Researcher: The target is Immunity protein 35, and its site consists mainly of helices and an adjoining acidic loop. The binder is an antibody Fv.

Target sequence: MSKLVKSAAELIAMARAELKAHDSDCPDGIEITILRNEGSWEFRTSADQATIARPGYPECVAMIVQIGDHLSKQYDVKD

Starting binder: VH: EVQLVESGAEVKKPGSSVKVSCKASGGTSGIPTDSWVRQAPGQGLEWMGRIIPVIGSTRYAQKFQGRVTITADESTSTAYMELSSLRSEDTAVYYCARFVLSYGDRPIAYWGQGTTVTVSS VL: QSALTQPASVSGSLGQSVTISCTGTSSDMKDDAPVSWYQQHPGKAPNLMIYDSTRASGVSNRFSGSKSGNTASLTISGLQAEDEADYYCSSINSNNNRVFGGGTKLTVL

Modelled complex:
């Protein structure tokens, strides 16, 4: 089964929209990028220590992981 | 399609607790949020809180903090809302709702039929 | 009082258009906060009509939503008898709690 293809920027925008739709308390300053691995991809997050210390950070990252697991089953990423 | 079925109506005394269940049948695409909204007779809608079942994250309206507990059991596709220390002002219809934002499609919300909770002495 | 202000009632004749307003403070309807609209017929559960200016699945294109500053608007064109209902707006406040407007009763004349 072939997957639809989306750009990295589109996939990241879709993730940020879904975070907002779940009323997530995501701190500003979480960068989201795509890491390609062996025929698939996943989201990669990075943030400075002040952002990591914010109360909403652990749940926000957990949601990003869940969203990425869902999207990677439906879409491939193009350069 | 998803269907949400809530537990039956309840009559409660002040000071007791009520636990309403909300069972989802059918599959969802994407990650759902399950919310609880109540409506007192002749009044508007009031948000109580929500759970994101896949990660177990809850959020409660400040008004209900300390009295409401929302849980989910993914193995049975059932969410629960428990309200303690009931007062006459808690007499209302209690709705569960499931929101899903499907990529490329329009947003979808599913609602239970409502559970009437009457608090009287 | 409700965090979001709606008119208590609006009316319109069959075939006409009506607009229902929803105004919040900057803390109750911040920039980029999505605004949702719900329709509720008597004795029934609410139904999602608009999320963040996008119509929900299955909703007629007679319904449209917009937002400018701290005011959101629901417009219903080509009014039909079945549009007679209560309408609620909803948004996310600065504490990330969902808040509802007080509701607007639409009467179709």
């Amino acid at each position: 089964m072939s997957k639809l293809v989306k750009s990295a920027a589109e996939l990241i925008a879709m993730a940020r929209a879904e975070l907002k739709a779940h009323d997530s308390d995501c701190p500003d300053g979480i960068e989201i990028t795509i890491l390609r691995n062996e025929g698939s991809w996943e989201f990669r997050t990075s943030a400075d220590q002040a952002t990591i210390a914010r109360p909403g950070y652990p749940e926000c990252v957990a949601m990003i992981v869940q969203i990425g697991d869902h999207l990677s089953k439906q879409y491939d990423v193009k350069d | 399609e998803v269907q949400l079925v809530e537990s039956g109506a309840e009559v409660k005394k002040p000071g007791s607790s009520v636990k309403v269940s909300c069972k989802a049948s059918g599959g969802t695409s994407g990650i759902p949020t399950d919310s609880w909204v109540r409506q007192a007779p002749g009044q508007g809608l009031e948000w109580m809180g929500r759970i994101i079942p896949v990660i177990g994250s809850t959020r409660y309206a400040q008004k209900f903090q300390g009295r409401v507990t929302i849980t989910a059991d993914e193995s049975t596709s059932t969410a629960y809302m428990e309200l303690s220390s009931l007062r006459s002002e808690d007499t209302a219809v209690y709705y569960c709702a499931r929101f899903v934002l499907s990529y490329g499609d329009r947003p979808i919300a599913y609602w239970g039929q409502g559970t009437t909770v009457t608090v009287s002495s | 009082q409700s965090a979001l202000t709606q008119p208590a009632s609006v009316s319109g004749s069959l075939g006409q258009s009506v607009t229902i307003s929803c105004t919040g403070t900057s803390s109750d309807m911040k920039d980029d906060a999505p605004v949702s609209w719900y329709q509720q017929h008597p004795g029934k559960a609410p139904n999602l009509m608009i999320y963040d200016s996008t119509r929900a699945s299955g909703v007629s294109n007679r319904f449209s939503g917009s937002k400018s500053g701290n005011t959101a608007s629901l417009t219903i064109s080509g009014l039909q008898a079945e549009d007679e209902a209560d309408y609620y707006c909803s948004s996310i406040n600065s504490n990330n709690n969902r808040v509802f407007g007080g509701g607007t009763k639409l009467t179709v004349l």

Modeller: All structures and binding changes here are computed predictions, unconfirmed by measurement. H: and L: mark the binder's heavy and light chains, each numbered sequentially, and unprefixed residues are the target's. Each mutant builds on the running best, which only an improvement replaces.

Researcher: In H:G30D + L:Y51N, the CDR-H1 glycine grazes His70 and the framework tyrosine rests against Ala21. How does predicted affinity compare with the start?

Modeller: It falls far short. H:Asp30 hydrogen-bonds to His70, but L:Asn51 hardly reaches Ala21, and H:Tyr103 leaves Met14. The lost packing may outweigh the new bond.

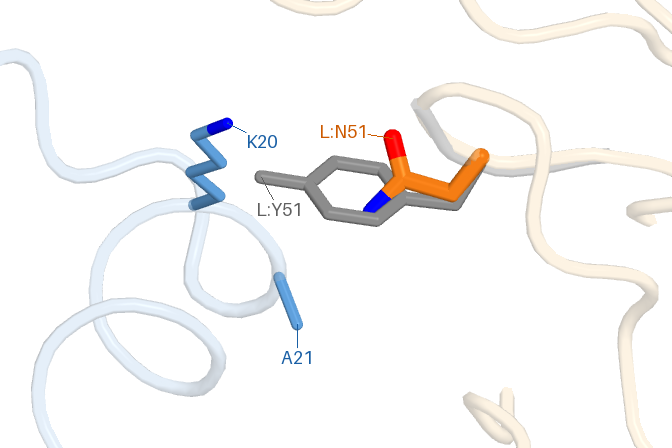
L:Y51N is shown near Lys20 and Ala21, with the old binder overlaid on the new pose, the old side chain gray, the new orange and target residues blue. Throughout, dashed lines are the polar contacts of just the one model drawn; the text counts only contacts that most of the models share.

Researcher: H:Y103F + H:A109D alters CDR-H3, where the tyrosine touches Met14 and the alanine has no lasting partner. If built, would it be expected to bind better?

Modeller: Most likely, yes, and both mutations carry forward. H:Phe103 contacts Met14, Glu18, Ile67 and Leu71, while H:Asp109 stays off the target. Losing the hydroxyl may let the ring settle among nonpolar helix residues, though the mutations' effects are not separated.

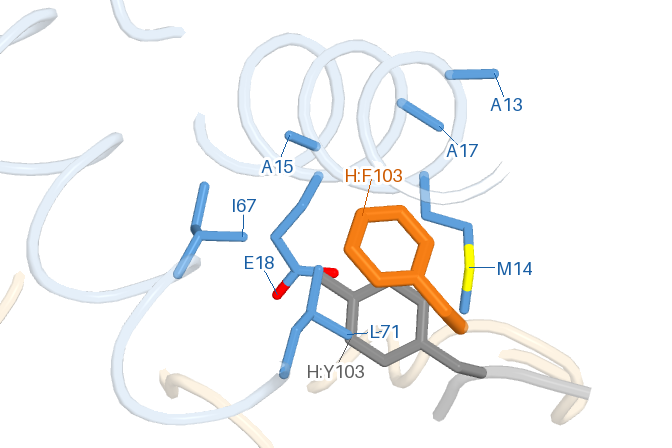
H:Y103F is shown with Met14, Glu18, Ile67 and Leu71.

Researcher: H:F99W + L:R98H replaces a CDR-H3 ring against Ala21 and a CDR-L3 salt bridge to Asp23. Is predicted binding weaker than the running best's?

Modeller: Yes, weaker. Both replacements only skim their partners, and L:Tyr51 loses Ala21, although H:Arg59 gains a salt bridge to Asp23. Histidine, shorter and mostly neutral, probably substitutes poorly for arginine, and tryptophan may be too bulky.

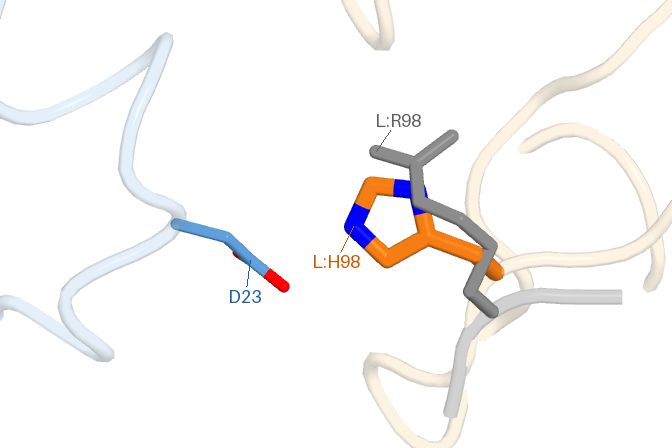
L:R98H is shown beside Asp23.

Researcher: In H:P32T + H:I55Y, the proline brushes His22, and the CDR-H2 isoleucine lies against Ala62, Met63 and Gln66. How does this mutant compare?

Modeller: It is predicted to fall far short. No reliable pose emerges, so contacts cannot explain why. Tyrosine might crowd the helix, or losing proline might loosen CDR-H1.

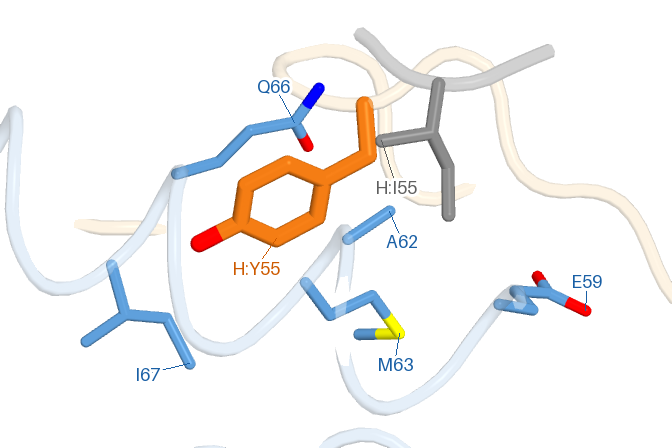
H:I55Y is shown with Ala62, Met63 and Gln66.

Researcher: H:L101F enlarges a CDR-H3 leucine that touches Ala21. Would it beat the running best?

Modeller: Probably not; they are predicted to be about even, so leucine stays. Phenylalanine also touches Ala21, and L:Asn96 adds packing against Asp25. The ring seems tolerated but finds no additional partner.

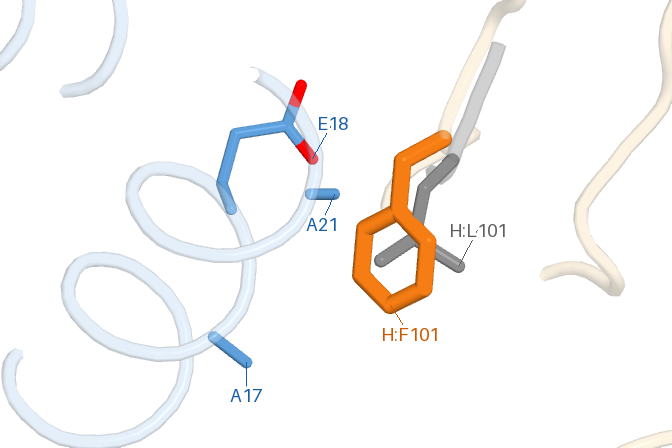
H:L101F is shown with Ala17, Glu18 and Ala21.

Researcher: H:F103M removes the ring contacting Met14, Glu18, Ile67 and Leu71. Is it expected to bind less well?

Modeller: Yes, less well. Methionine keeps Met14 and adds Ala17 and a backbone hydrogen bond to Tyr75, but gives up Glu18, Ile67 and Leu71. A flexible chain probably spans these helices less effectively than a flat, nonpolar ring.

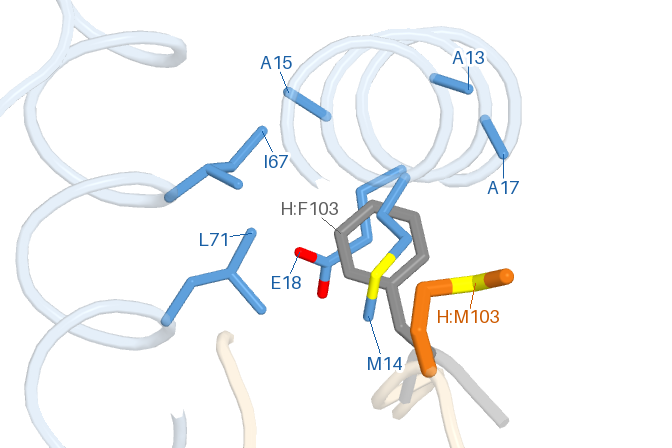
H:F103M is shown with Met14, Ala17, Glu18, Ile67 and Leu71.

Researcher: In H:S29T + H:I52K, the CDR-H1 serine grazes His70 and Gln74, while the CDR-H2 isoleucine sits against His22 and Met63. How does modelled affinity compare?

Modeller: It falls short. H:Thr29 only brushes His70. H:Lys52 contacts Glu59 and Met63, forms a salt bridge with Asp23 and bonds to the His22 backbone, but H:Arg50 loses its His22 bond and L:Asp32 its Lys20 bond. Burying a charge near H:Arg50 may cost more than the new bonds repay.

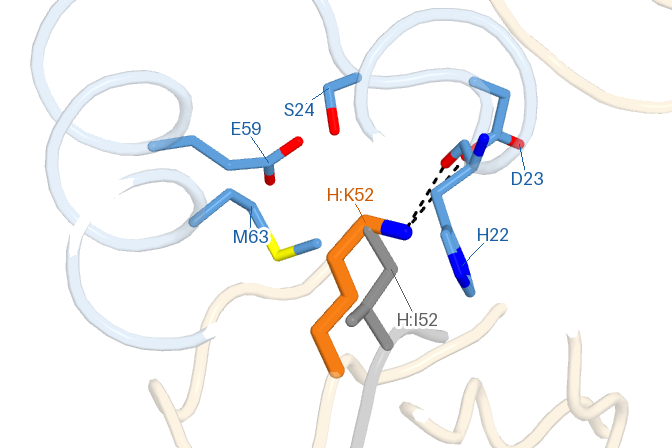
H:I52K is shown with His22, Asp23, Glu59 and Met63.

Researcher: In H:I31L + L:Y51P, the CDR-H1 isoleucine nestles among His22, Gln66, Ile67 and His70, with a backbone bond to His22. The tyrosine covers Ala21. Would this beat the running best?

Modeller: Probably not; predicted binding is far weaker. The pose shifts, H:Leu31 merely skims Gln66, L:Pro51 has no steady partner, and neighbouring heavy-chain contacts with His22 vanish. Altered branching or a proline-distorted framework could each unseat the binder.

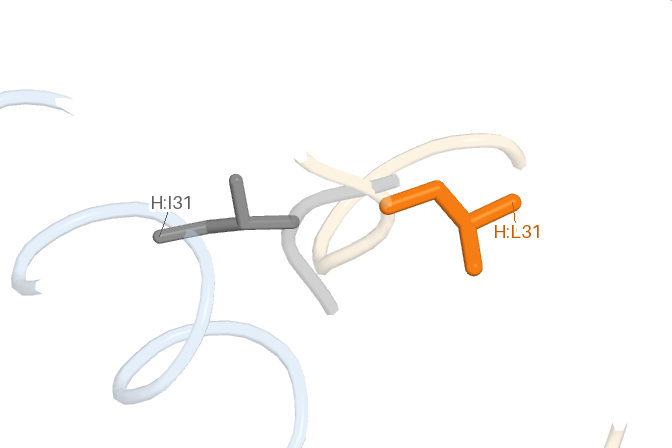
H:I31L is shown with the old binder overlaid on the new pose and no target residue close enough to draw.

Researcher: H:I31L + H:R59E changes that same isoleucine and a CDR-H2 arginine bonded to the Asp23 backbone. Is predicted binding weaker?

Modeller: Yes, far weaker, with no trustworthy pose to inspect. Glutamate might be repelled by Asp23, Asp25 and Glu59, but the leucine could also contribute.

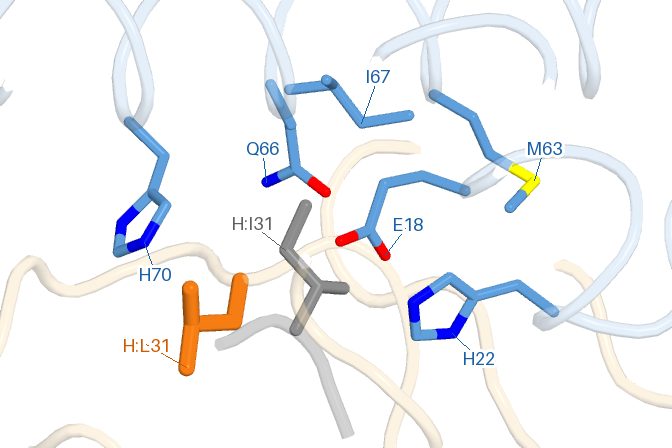
H:I31L is shown with His22, Gln66, Ile67 and His70.

Researcher: H:G30R + H:R59G replaces the glycine grazing His70 and the arginine holding Asp23's backbone. How does it compare?

Modeller: Its computed affinity falls far short, and its placement is uncertain. Removing a positive charge near the acidic loop may hurt, as may restricting a flexible glycine position.

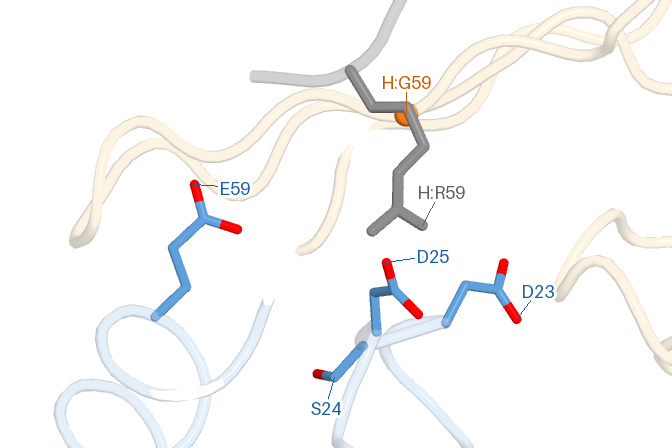
H:R59G is shown with Asp23, Ser24, Asp25 and Glu59.

Researcher: In H:S102M + H:F103Y, the CDR-H3 serine has no stable partner, while the phenylalanine meets Met14, Glu18, Ile67 and Leu71. Would this be expected to bind better?

Modeller: Probably not; it would fall short. H:Met102 only brushes His70 and Gln74, and H:Tyr103 makes no lasting contact. That fits a hydroxyl being unwelcome in this largely nonpolar patch, although tyrosine is again not the only difference.

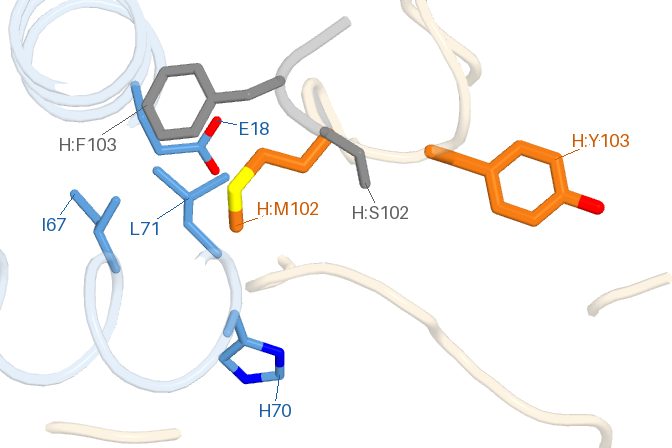
H:S102M + H:F103Y is shown near Glu18, Ile67, His70 and Leu71, with the old binder overlaid on the new pose.

Researcher: H:S57R + H:R59A moves a positive charge along CDR-H2. The serine hydrogen-bonds to Glu59 and rests against it, while the arginine holds the Asp23 backbone. Does this mutant bind less well in the predictions?

Modeller: Yes, far less well, and the pose is too uncertain to read contacts from. Every mutant that gives up H:Arg59 fares this poorly, which suggests that the charge is needed at that particular spot. Each carries a second mutation, though, and here the loss of the serine's bond could matter too.

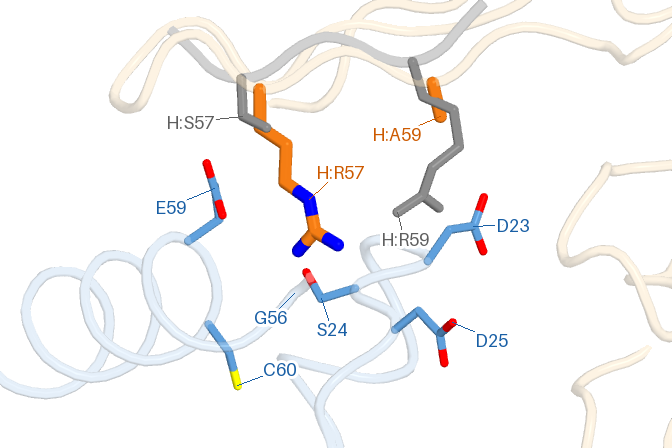
H:S57R + H:R59A is shown with Asp23, Asp25 and Glu59.

Researcher: H:F99L shrinks the CDR-H3 side chain resting against Ala21. How does its modelled affinity compare with the running best's?

Modeller: It falls short. Leucine loses steady contact, H:Arg50 and H:Ile52 let go of His22, and H:Arg59 loses its Asp23 bond. Since tryptophan also meets Ala21 poorly, phenylalanine may be the size that seats this stretch of the target.

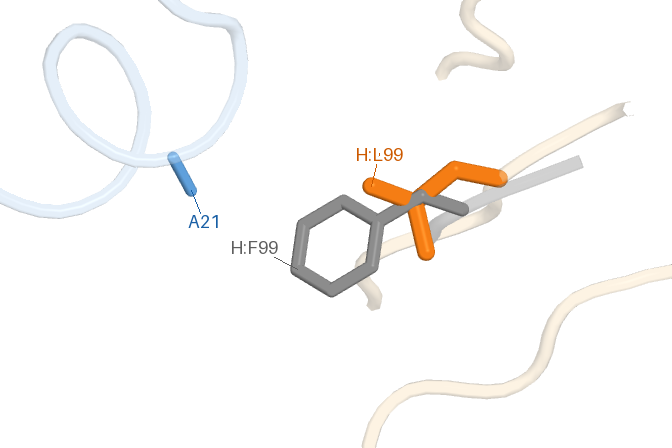
H:F99L is shown beside Ala21.

Researcher: In H:R50P + L:N96D, the CDR-H2 arginine bonds to the backbones of His22 and Asp23 and forms a salt bridge with Glu59. The CDR-L3 asparagine hydrogen-bonds to Asp25. If built, would this beat the running best?

Modeller: Probably not; it is predicted to fall far short, without a dependable pose to show why. Proline can make none of the arginine's polar contacts, and aspartate would put a negative charge next to Asp25. Either could account for the loss.

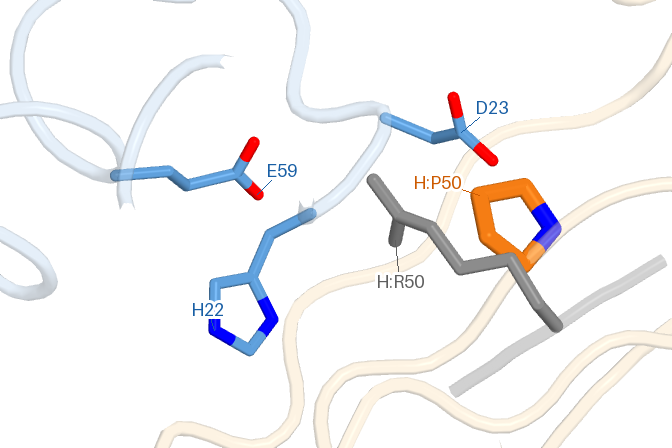
H:R50P is shown with His22, Asp23 and Glu59.

Researcher: H:S57Y puts a ring in place of the small serine bonded to Glu59. Is it expected to bind less well?

Modeller: Yes, less well. Tyrosine still lies against Glu59, but its hydrogen bond goes to Asp25. H:Arg59 trades its Asp23 backbone bond for a salt bridge to Asp25, and H:Ile52 loses His22. The larger side chain seems to disturb a network that serine fits neatly.

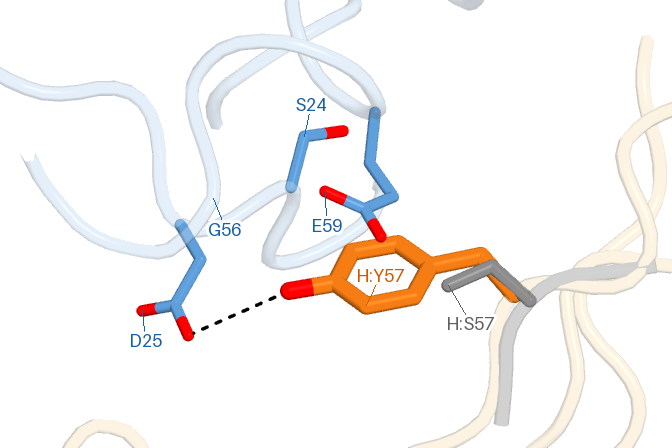
H:S57Y is shown with Ser24, Asp25, Gly56 and Glu59.

Researcher: L:I92L changes the branching of a CDR-L3 side chain that sits against Asp23. How does it compare in predicted affinity?

Modeller: It outperforms the running best and carries forward. Leucine still meets Asp23, while H:Ile31 loses His70 and H:Arg50 loses its His22 bond, so the contacts do not explain the gain. Leucine may simply fit the space with less strain.

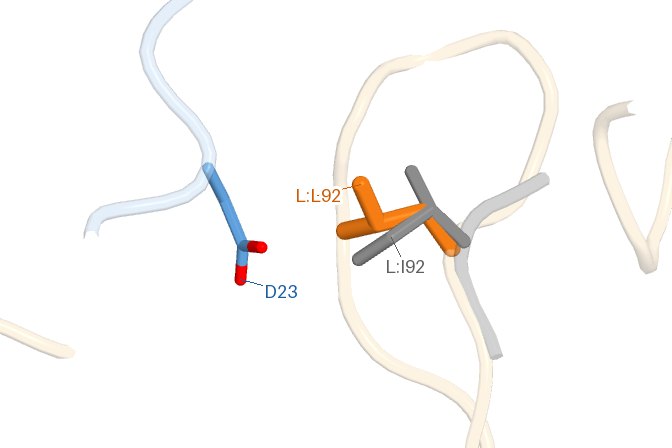
L:I92L is shown beside Asp23.

Researcher: In H:V54A + L:P34Y, the CDR-H2 valine touches Gln66 and the CDR-L1 proline touches Lys20. Would this mutant be expected to beat the running best at binding?

Modeller: Most likely, yes, and both mutations are kept. H:Ala54 retains Gln66. L:Tyr34 covers Lys20 and Ala21 and hydrogen-bonds to the Ala21 backbone, while H:Ile31 picks up Met63 and regains His70. A ring that packs against the helix end and offers it a hydroxyl is a plausible source of the gain, but the smaller alanine may also help the heavy chain settle.

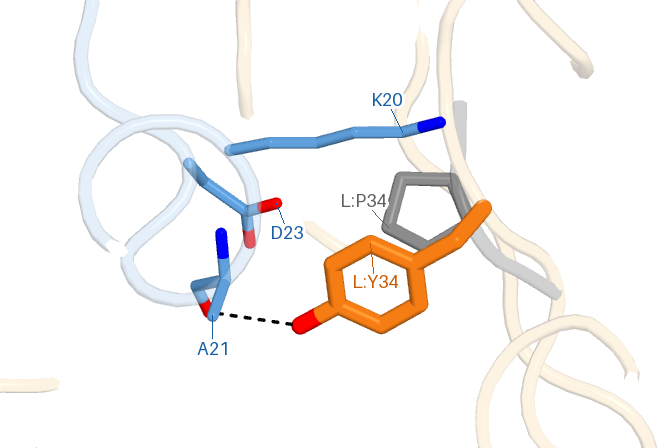
L:P34Y is shown with Lys20, Ala21 and Asp23.

Researcher: H:S57K + L:L92N replaces the serine bonded to Glu59 and the leucine against Asp23. Is its computed binding weaker?

Modeller: Yes, far weaker. Lysine touches Glu59 without forming a salt bridge or keeping the hydrogen bond, and asparagine scarcely reaches Asp23. H:Phe99 also loses Ala21, although the bonds from H:Arg50 to His22 and from L:Asp32 to Lys20 return. An opposite charge nearby apparently does not make up for the lost bond and packing.

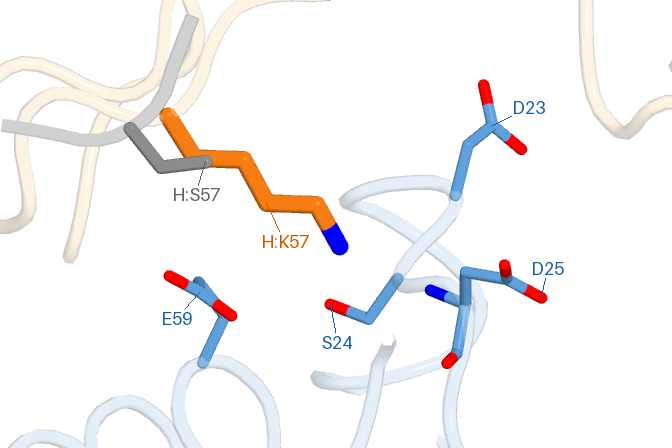
H:S57K is shown with Asp23, Ser24, Asp25 and Glu59.

Researcher: Which design is best overall?

Modeller: It carries H:V54A + H:Y103F + H:A109D + L:P34Y + L:I92L. It is predicted to bind far better than the start, and its interface is modelled with confidence.

Final binder: VH: EVQLVESGAEVKKPGSSVKVSCKASGGTSGIPTDSWVRQAPGQGLEWMGRIIPAIGSTRYAQKFQGRVTITADESTSTAYMELSSLRSEDTAVYYCARFVLSFGDRPIDYWGQGTTVTVSS VL: QSALTQPASVSGSLGQSVTISCTGTSSDMKDDAYVSWYQQHPGKAPNLMIYDSTRASGVSNRFSGSKSGNTASLTISGLQAEDEADYYCSSLNSNNNRVFGGGTKLTVL

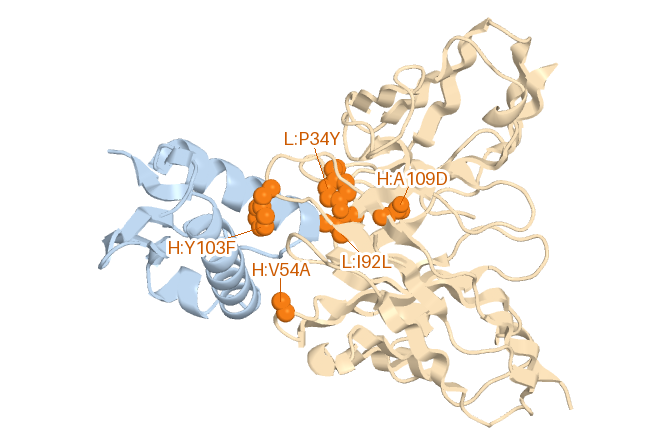
The whole final complex is shown with the target pale blue, the binder pale orange and the side chains that differ from the start as orange spheres.

Researcher: What does this target want from a binder?

Modeller: On the helices, the predictions favor closely fitted nonpolar side chains. H:Ile31, H:Ile52 and H:Ile55 together cover His22 and the surface around Met63 and Gln66, and H:Phe103 spans Glu18, Ile67, His70 and Leu71. Around Ala21 they favor phenylalanine at H:99, leucine or phenylalanine at H:101, and tyrosines at L:34 and L:51.

At the acidic patch, they favor well-placed arginines and neutral hydrogen-bond donors. H:Arg50, H:Ser57 and H:Arg59 hold Glu59, H:Arg59 and L:Arg98 hold Asp23 with L:Leu92 alongside, and L:Asn96 bonds to Asp25.

Single mutations argue against leucine at H:99, methionine at H:103 and tyrosine at H:57. Paired mutations, where the cause is less certain, argue against removing the arginines, facing the acidic loop with more acid, adding a hydroxyl at H:103, or replacing L:Tyr51 or those heavy-chain isoleucines. An extra hydrogen bond or salt bridge is seldom predicted to help when it costs existing packing.